Interviewer: The target is an HPt domain-containing protein from Rhizobiales bacterium UBA3134: MEYSMIELDVLDRNTFGDRQLRDEVLGLFRQQSLELMARLEATTSATDWKISAHKLKGSALGIGAQTVAQLAAQVEQAFFSDNLSSRDAALAPLRRAVEATNREISGLLA

The starting nanobody, numbered sequentially along its chain, is: EVQLVESGGGLVQAGGSLRLSCAASGFTFGPIVMTWYRQAPGKEREWVAAIKDDGETKYADSVKGRFTISRDNSKNTVYLQMNSLKPEDTAVYYCNVFLGRRGEIEGYYWGQGTQVTVSS

Here is the predicted structure of the unmutated complex.
Amino acid sequence: MEYSMIELDVLDRNTFGDRQLRDEVLGLFRQQSLELMARLEATTSATDWKISAHKLKGSALGIGAQTVAQLAAQVEQAFFSDNLSSRDAALAPLRRAVEATNREISGLLA
Amino acid sequence: EVQLVESGGGLVQAGGSLRLSCAASGFTFGPIVMTWYRQAPGKEREWVAAIKDDGETKYADSVKGRFTISRDNSKNTVYLQMNSLKPEDTAVYYCNVFLGRRGEIEGYYWGQGTQVTVSS
């Protein structure tokens, strides 16, 4: 199986090769990324938008999810829009990357 | 509320030294892993060094032999001793912690960063 969303050498480095720790931090990311995506999709606040994107970026760096981290950084720097269609379009790449990453996490935890 | 406070950054000439600190507070279970990252303008955030709760350390190749990570568990503080500094070490340095104990992770937290500027 090929894991393309998570840099496994980065994940291993960050968890010291400790399999129990690795599995716990992966589970934490899966939970937190879903919560942060929901906040980005629902928020009416430019401040909450930036904070949520920033937190998602940091969590992704912790597990080696470079694509999520890069896309979250772009969302963090983007202008916030109250228009739901524009927001959905701006979040679509990040949403897809989070979903792909979480599928790989589910495979790793299986 | 979990708080991470970085300190010790500043301006230093090439060849000099700085000691960064990151104090963690407001948690139920202490830090399992404490890590330093850095980010230079226009670059991606770079992993620098990490220390586990049992004292095991790891370093990026670019800092091996120059930087030493250590922790004081009585103060829940991690340190980064940075020697032989180069202009390429100029960055904002961020502290990151996994808080918890084995079997129960409390959370994954980032500090605000402290600026290190190395002049040539």
């Amino acid at each position: 199986m090929e894991y393309s969303m998570i840099e496994l050498d980065v994940l291993d480095r960050n968890t010291f090769g400790d399999r129990q720790l690795r599995d716990e931090v992966l589970g934490l990311f899966r939970q937190q990324s879903l919560e942060l995506m929901a906040r980005l999709e629902a928020t009416t606040s430019a401040t909450d938008w930036k904070i949520s994107a920033h937190k998602l970026k940091g969590s992704a760096l912790g597990i080696g999810a470079q694509t999520v981290a890069q896309l979250a950084a772009q969302v963090e720097q983007a202008f916030f829009s109250d228009n739901l269609s524009s927001r959905d379009a701006a979040l679509a790449p990040l949403r897809r990357a989070v979903e792909a990453t979480n599928r790989e996490i589910s495979g790793l935890l299986a | 509320e979990v708080q991470l406070v970085e300190s010790g950054g500043g301006l230093v000439q090439a060849g000099g030294s700085l000691r960064l600190s990151c104090a963690a507070s407001g948690f139920t279970f202490g830090p399992i892993v404490m890590t330093w990252y850095r980010q230079a303008p226009g670059k991606e955030r770079e992993w620098v060094a990490a220390i586990k709760d049992d004292g095991e350390t790891k370093y990026a190749d670019s800092v091996k032999g120059r930087f030493t990570i250590s922790r004081d568990n009585s103060k829940n503080t991690v340190y980064l001793q940075m020697n032989s500094l180069k202009p390429e070490d100029t960055a904002v340095y961020y502290c990151n912690v996994f808080l918890g104990r084995r079997g129960e992770i409390e959370g994954y937290y980032w500090g605000q960063g402290t600026q290190v500027t190395v002049s040539s």

Designer: Every structure and binding outcome here is computed rather than measured.

Interviewer: Glu104, in the binder's CDR3, has no steady target contact. Can glutamate 104 to glycine be regarded as beneficial for predicted binding?

Designer: Yes, and this becomes the working design. Gly104 makes no steady contact either, but its neighbours rearrange: Arg101 replaces Gly103 in a backbone hydrogen bond to target Glu24, and Phe98 and Glu106 reach target Leu28. Glycine may let the loop settle while removing a negative charge from a loop facing Glu24.

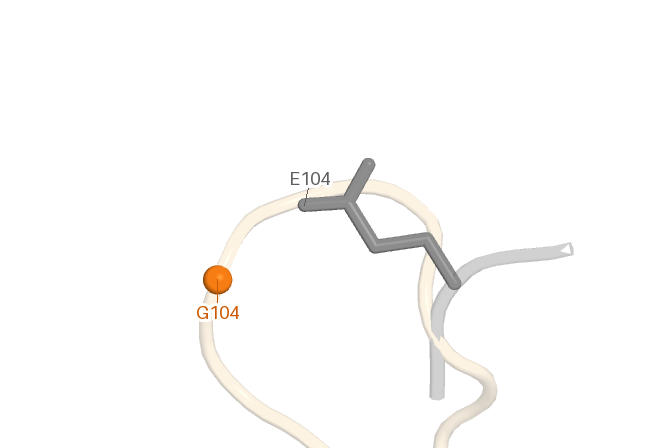
Glutamate 104 to glycine, with the old binder overlaid on the new pose, the old side chain gray and the new residue orange; target residues, blue elsewhere, are too distant to draw. Each close-up shows one of several predicted models, with close polar atoms joined by dashes; only those that persist from model to model count as bonds in the text.

Interviewer: Arg101 also lies against target Leu28 and hydrogen-bonds to the Gly27 backbone. Does arginine 101 to glycine weaken predicted binding?

Designer: Yes, it does. Gly101 only grazes Glu24, and binder Tyr108 loses its hold on target Gly62. The long arginine probably helps brace CDR3 against the helix, so it stays.

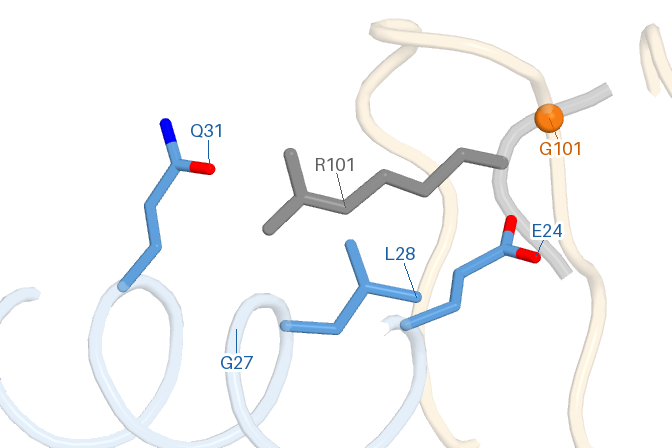
Arginine 101 to glycine, with target Glu24, Gly27, Leu28 and Gln31.

Interviewer: In CDR2, Lys58 rests on target Arg13 and Phe16; in CDR3, Tyr108 covers target Gly58, Ser59 and Gly62. With lysine 58 to asparagine and tyrosine 108 to glutamine, is the design expected to keep, gain or lose binding?

Designer: Likely to keep it, and the working design is unchanged. Asn58 still meets Phe16 and hydrogen-bonds to the Arg13 backbone, while Gln108 bonds to the Ser59 and Gly62 backbones. New polar contacts may offset lost packing.

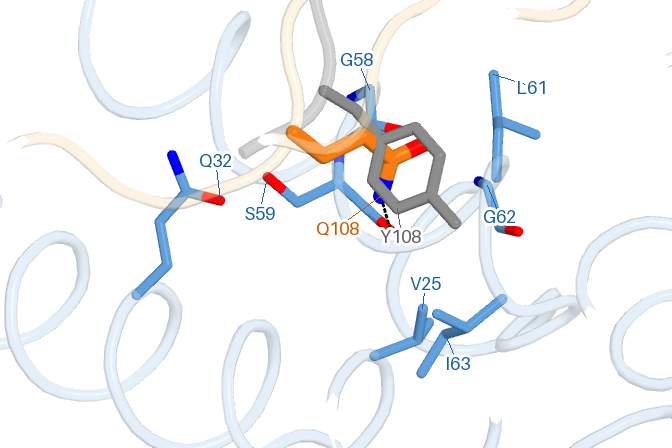
Tyrosine 108 to glutamine, with target Gln32, Gly58, Ser59 and Gly62.

Interviewer: Choose beneficial, detrimental or neutral for isoleucine 32 to lysine, leucine 99 to methionine and tyrosine 108 to serine. Ile32, in CDR1, sits against target Leu21, Leu99 brushes Leu28, and Tyr108 covers the patch around Gly62.

Designer: Detrimental, by prediction. The pose shifts, Lys32 finds no steady partner, Met99 remains peripheral, and Ser108 retains only target Gly58. Reduced hydrophobic contact is a plausible cause, though no one substitution can be blamed.

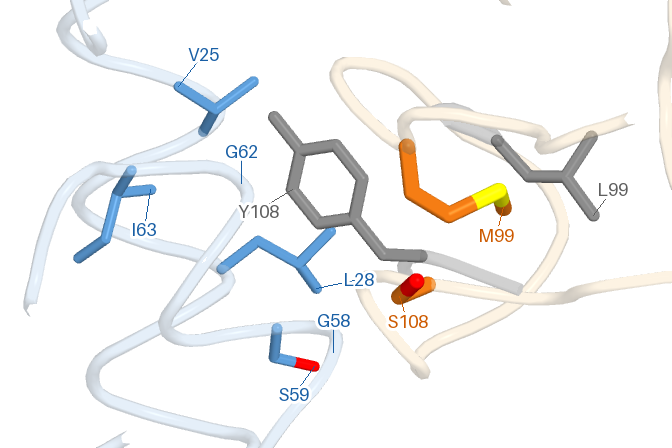
Tyrosine 108 to serine and leucine 99 to methionine, with target Val25, Leu28, Gly58 and Gly62.

Interviewer: Can isoleucine 32 to proline with lysine 52 to isoleucine be regarded as beneficial? Ile32 contacts target Leu21, while Lys52, in CDR2, lies on Phe16 and forms a salt bridge with Asp18.

Designer: No, the pair is predicted to be strongly detrimental, and no reliable pose emerges. Proline may distort CDR1, and isoleucine cannot pair with Asp18.

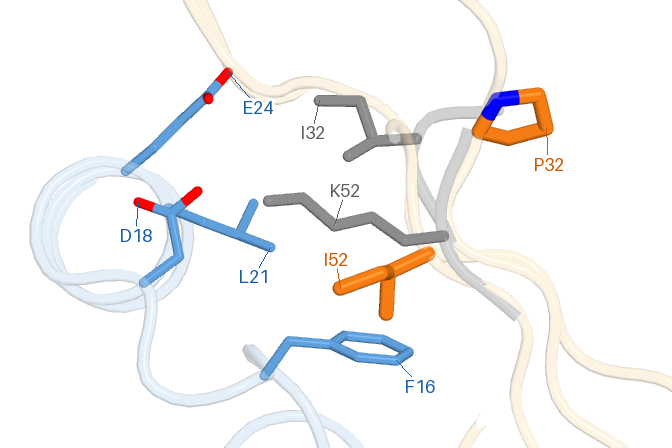
Lysine 52 to isoleucine and isoleucine 32 to proline, overlaid on the earlier pose with target Phe16, Asp18 and Leu21.

Interviewer: Do isoleucine 32 to asparagine, glutamate 56 to leucine and lysine 58 to methionine weaken predicted binding? Ile32 meets target Leu21, Glu56 and Lys58 both flank Phe16, and Lys58 also reaches Arg13.

Designer: Yes, severely, leaving the binder's placement uncertain. Asparagine seems a poor partner for the greasy Leu21, and the hydrophobic additions near Phe16 do not rescue the design. They could be harmful themselves.

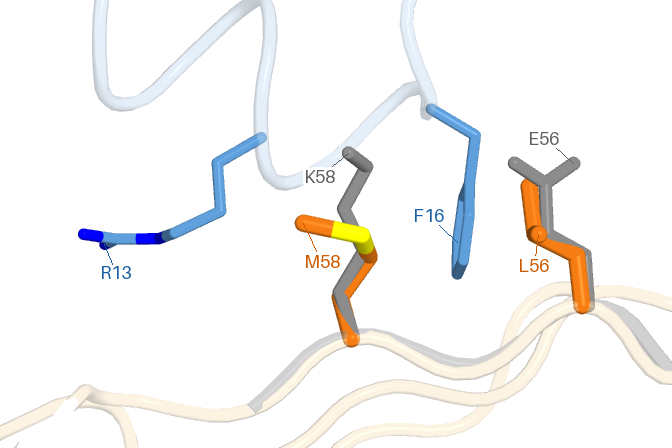
Lysine 58 to methionine and glutamate 56 to leucine, overlaid on the earlier pose with target Arg13 and Phe16.

Interviewer: CDR3's Phe98 nestles against target Leu21, Val25 and Leu28, and Tyr108 spans Gly58, Ser59 and Gly62. Would phenylalanine 98 to tyrosine with tyrosine 108 to glutamine be expected to keep, gain or lose binding?

Designer: Likely to gain binding, and both enter the working design. Tyr98 keeps Val25 and Leu28, Gln108 touches the target only lightly, and binder Ile105 regains target Glu24. Several hydrogen bonds disappear, so the contacts do not readily explain the gain.

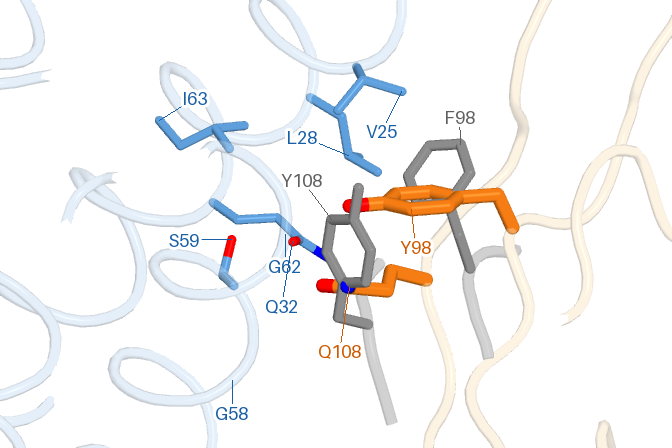
Tyrosine 108 to glutamine and phenylalanine 98 to tyrosine, with target Val25, Leu28, Gly58 and Gly62.

Interviewer: Which label fits alanine 50 to phenylalanine, isoleucine 51 to leucine and isoleucine 105 to arginine: beneficial, detrimental or neutral? In CDR2, Ala50 abuts target Phe16 and Ile51 skims it; CDR3's Ile105 contacts Leu21, Glu24 and Val25.

Designer: Strongly detrimental in the prediction, with no dependable pose. A ring at 50 may crowd Phe16, and arginine at 105 would put charge against a largely hydrophobic patch. Either could be responsible.

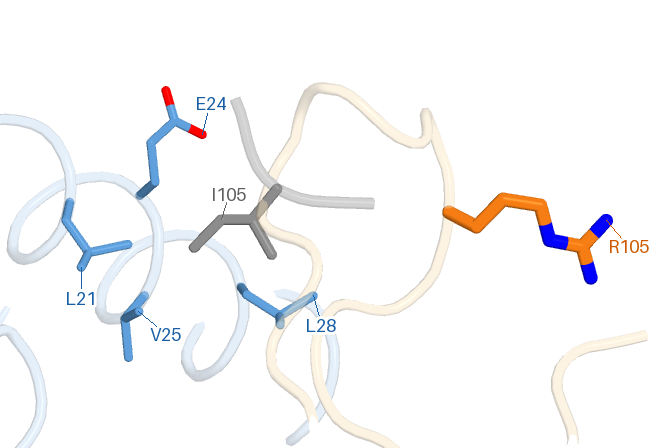
Isoleucine 105 to arginine, overlaid on the earlier pose with target Leu21, Glu24, Val25 and Leu28.

Interviewer: Can glutamate 56 to arginine, glycine 100 to arginine and glutamate 106 to threonine be regarded as beneficial? Glu56 leans on target Phe16; in CDR3, Gly100 has no steady contact and Glu106 grazes Leu28.

Designer: Yes, they are predicted to be beneficial, and all three carry forward. Arg56 stays on Phe16 and hydrogen-bonds to its backbone. Arg100 forms a salt bridge with target Glu24, which Thr106 also hydrogen-bonds to. Exchanging acids for basic and neutral side chains probably suits this acidic stretch, though the credit cannot be divided.

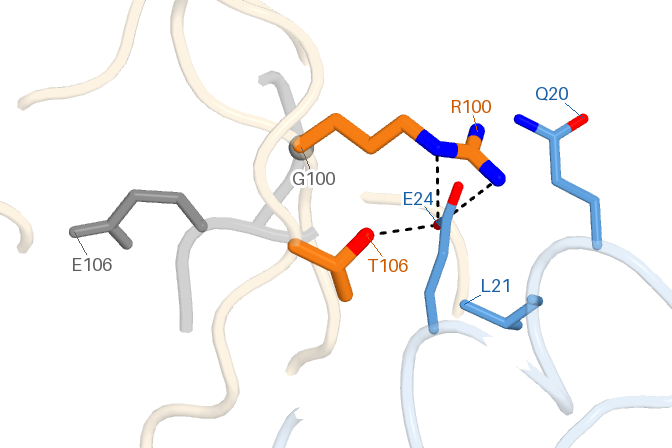
Glutamate 106 to threonine and glycine 100 to arginine, with target Gln20, Leu21 and Glu24.

Interviewer: Does lysine 52 to leucine, on its own, weaken predicted binding? Lys52 lies along target Phe16 and Asp18, pairing with the aspartate's charge.

Designer: Yes, greatly, and no trustworthy pose remains. Lysine offers a slender hydrocarbon stem for the ring and a positive tip near the acid. The shorter, branched leucine presumably matches neither as well.

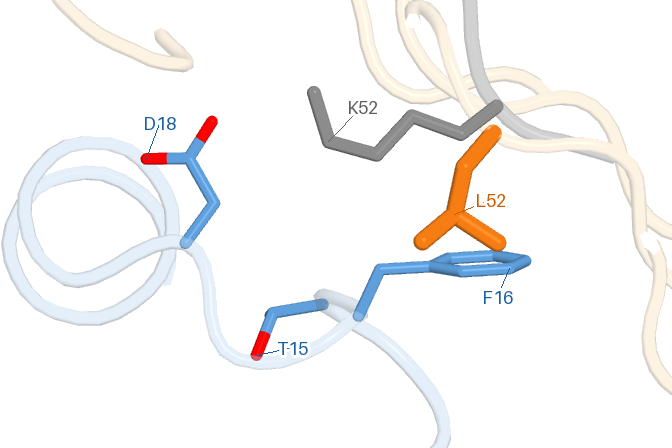
Lysine 52 to leucine, overlaid on the earlier pose with target Thr15, Phe16 and Asp18.

Interviewer: Lys58 contacts target Arg13 and Phe16, and Tyr98 contacts Val25. Is lysine 58 to aspartate with tyrosine 98 to arginine expected to keep, gain or lose binding?

Designer: Likely to lose a great deal. Asp58 hardly reaches either partner, despite its charge complementing Arg13. Arg98 keeps Val25 and hydrogen-bonds to the target's Gly62 backbone, but its charge may be costly in these hydrophobic surroundings.

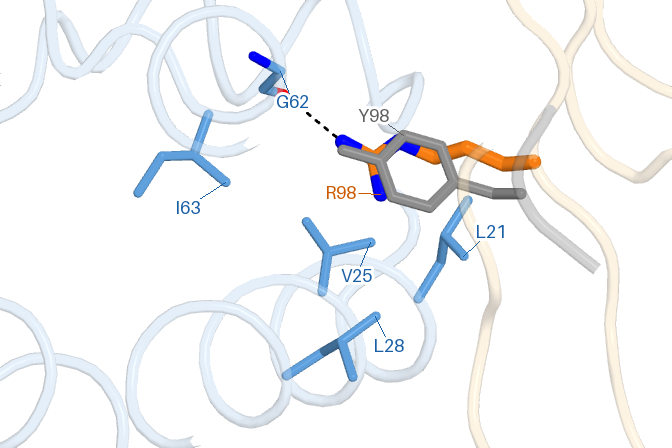
Tyrosine 98 to arginine, with target Leu21, Val25, Leu28 and Gly62.

Interviewer: Choose beneficial, detrimental or neutral for glycine 104 to asparagine with glutamine 108 to phenylalanine. Gly104 has no steady contact, and Gln108 hydrogen-bonds to the backbone of target Gly58.

Designer: Predicted to be strongly detrimental. Phe108 covers Gly58, Ser59 and Gly62 but cannot make that side-chain bond. Asn104 finds no partner, and Thr106 loses its hydrogen bond to target Glu24. The loop may need glycine's flexibility, though this pair cannot establish that.

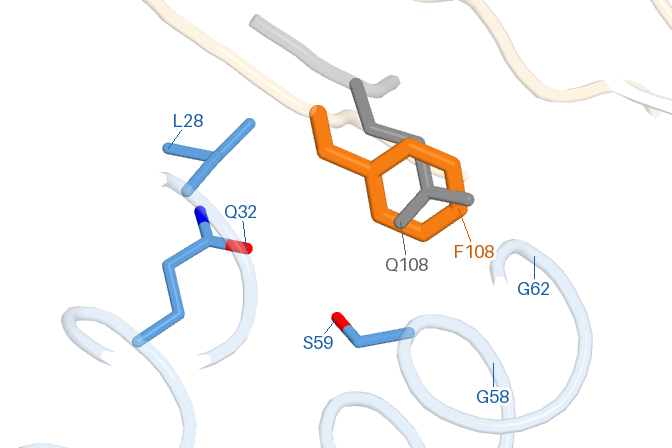
Glutamine 108 to phenylalanine, with target Gly58, Ser59 and Gly62.

Interviewer: Can lysine 52 to alanine with glycine 104 to aspartate be regarded as beneficial? Lys52 engages target Phe16 and Asp18, while Gly104 stays clear of the target.

Designer: No, predicted binding falls sharply. Ala52 keeps only Phe16, and Asp104 makes no steady contact. Binder Arg56 takes over the Asp18 salt bridge without rescuing the design, suggesting that lysine's shape, glycine's freedom or both matter too.

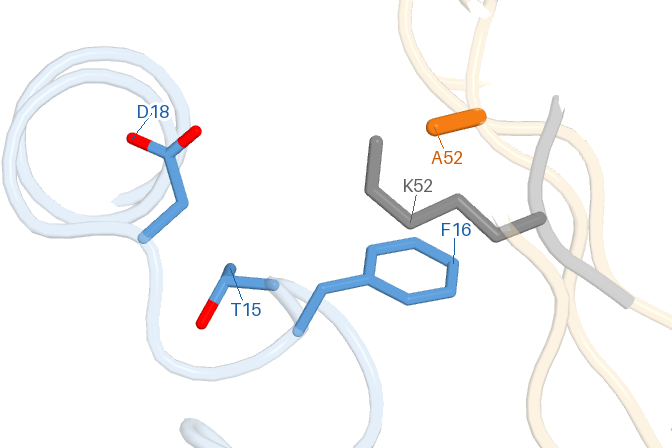
Lysine 52 to alanine, with target Thr15, Phe16 and Asp18.

Interviewer: Tyr98 rests against target Val25. Does tyrosine 98 to leucine weaken predicted binding?

Designer: Yes, it does. Leu98 still touches Val25, so the contacts alone do not explain it. A broad aromatic ring may fill the space between the target's helices better.

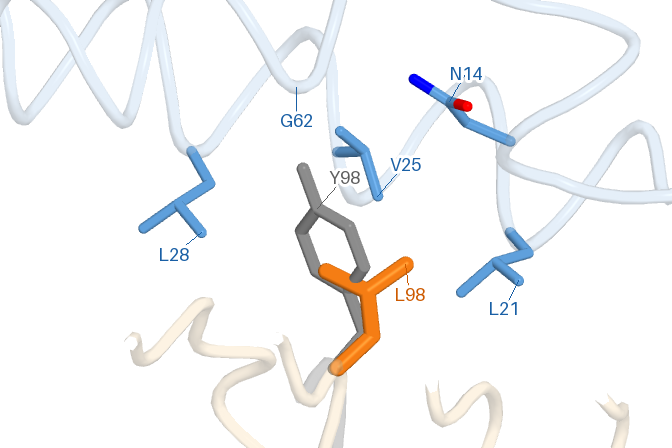
Tyrosine 98 to leucine, with target Leu21, Val25, Leu28 and Gly62.

Interviewer: CDR1's Val33 touches target Phe16, and Lys58 touches Arg13 and Phe16. With valine 33 to isoleucine and lysine 58 to asparagine, is the design expected to keep, gain or lose binding?

Designer: Likely to gain binding, and both join the working design. Ile33 contacts Leu21 instead, Asn58 hydrogen-bonds to the Arg13 backbone while retaining Phe16, and binder Thr35 bonds to target Asn14. A closer fit plausibly explains the gain. Lys52 loses its Asp18 salt bridge, so that bond alone cannot account for lysine's value.

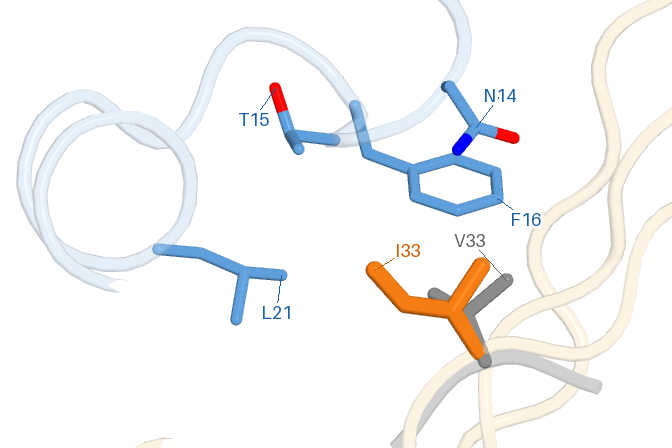
Valine 33 to isoleucine, with target Asn14, Thr15, Phe16 and Leu21.

Interviewer: Beneficial, detrimental or neutral for tyrosine 98 to tryptophan with arginine 100 to lysine? Tyr98 now contacts target Val25 and Leu28 and hydrogen-bonds to the Gly62 backbone; Arg100 pairs with Glu24.

Designer: Neutral, by prediction, so neither is adopted. Trp98 lies against Val25 and Gly62, and Lys100 preserves the salt bridge. Retaining an aromatic ring and a positive charge seems sufficient.

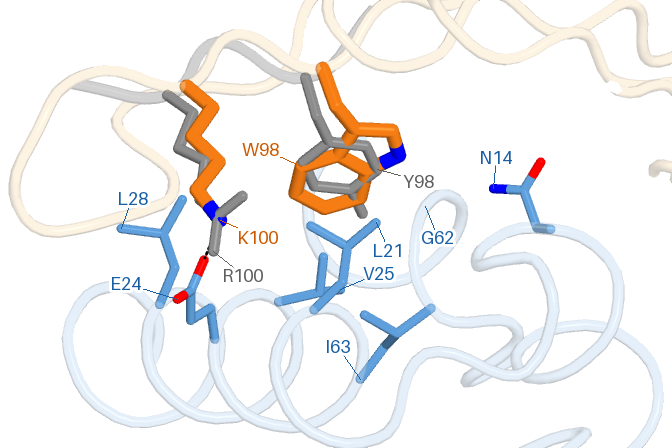
Tyrosine 98 to tryptophan and arginine 100 to lysine, with target Glu24, Val25, Leu28 and Gly62.

Interviewer: Which design comes out best overall?

Designer: The one carrying Ile33, Arg56, Asn58, Tyr98, Arg100, Gly104, Thr106 and Gln108. It is predicted to bind far better than the start, with a confidently modelled interface: EVQLVESGGGLVQAGGSLRLSCAASGFTFGPIIMTWYRQAPGKEREWVAAIKDDGRTNYADSVKGRFTISRDNSKNTVYLQMNSLKPEDTAVYYCNVYLRRRGGITGQYWGQGTQVTVSS

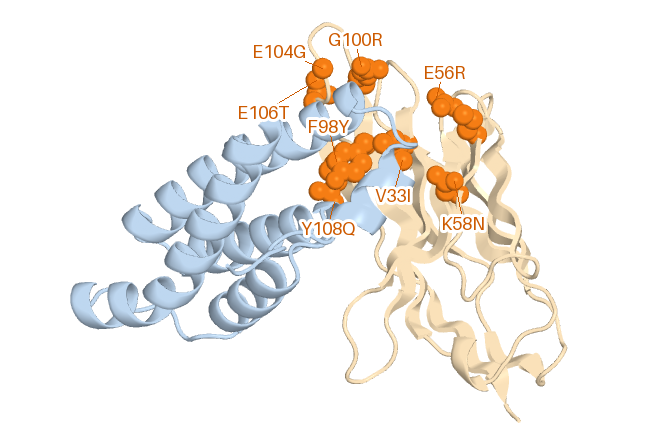
The final complex, with the target pale blue, the binder pale orange and side chains differing from the start as orange spheres.

Interviewer: What does this target want from a binder?

Designer: The predictions favor enclosing target Phe16 with a small Ala50, long Lys52 and Arg56, and Asn58, which also bonds to the Arg13 backbone. Target Leu21, Val25 and Leu28 suit hydrophobic partners: isoleucines at 32, 33 and 105, and an aromatic ring at 98. Target Glu24 suits a positive side chain at 100, with Arg101 and a flexible Gly104 retained in the loop. Gln108 and framework Trp110 bond to the target's Gly58 backbone, while framework Trp47 covers Val10, Arg13 and Asn14.

The clearest things to avoid are leucine at 52 or 98 and glycine at 101, each unfavorable alone in the predictions. Combined substitutions also argue, less firmly, against replacing Ile32 or Gly104, enlarging Ala50, or putting charge at 98 or 105.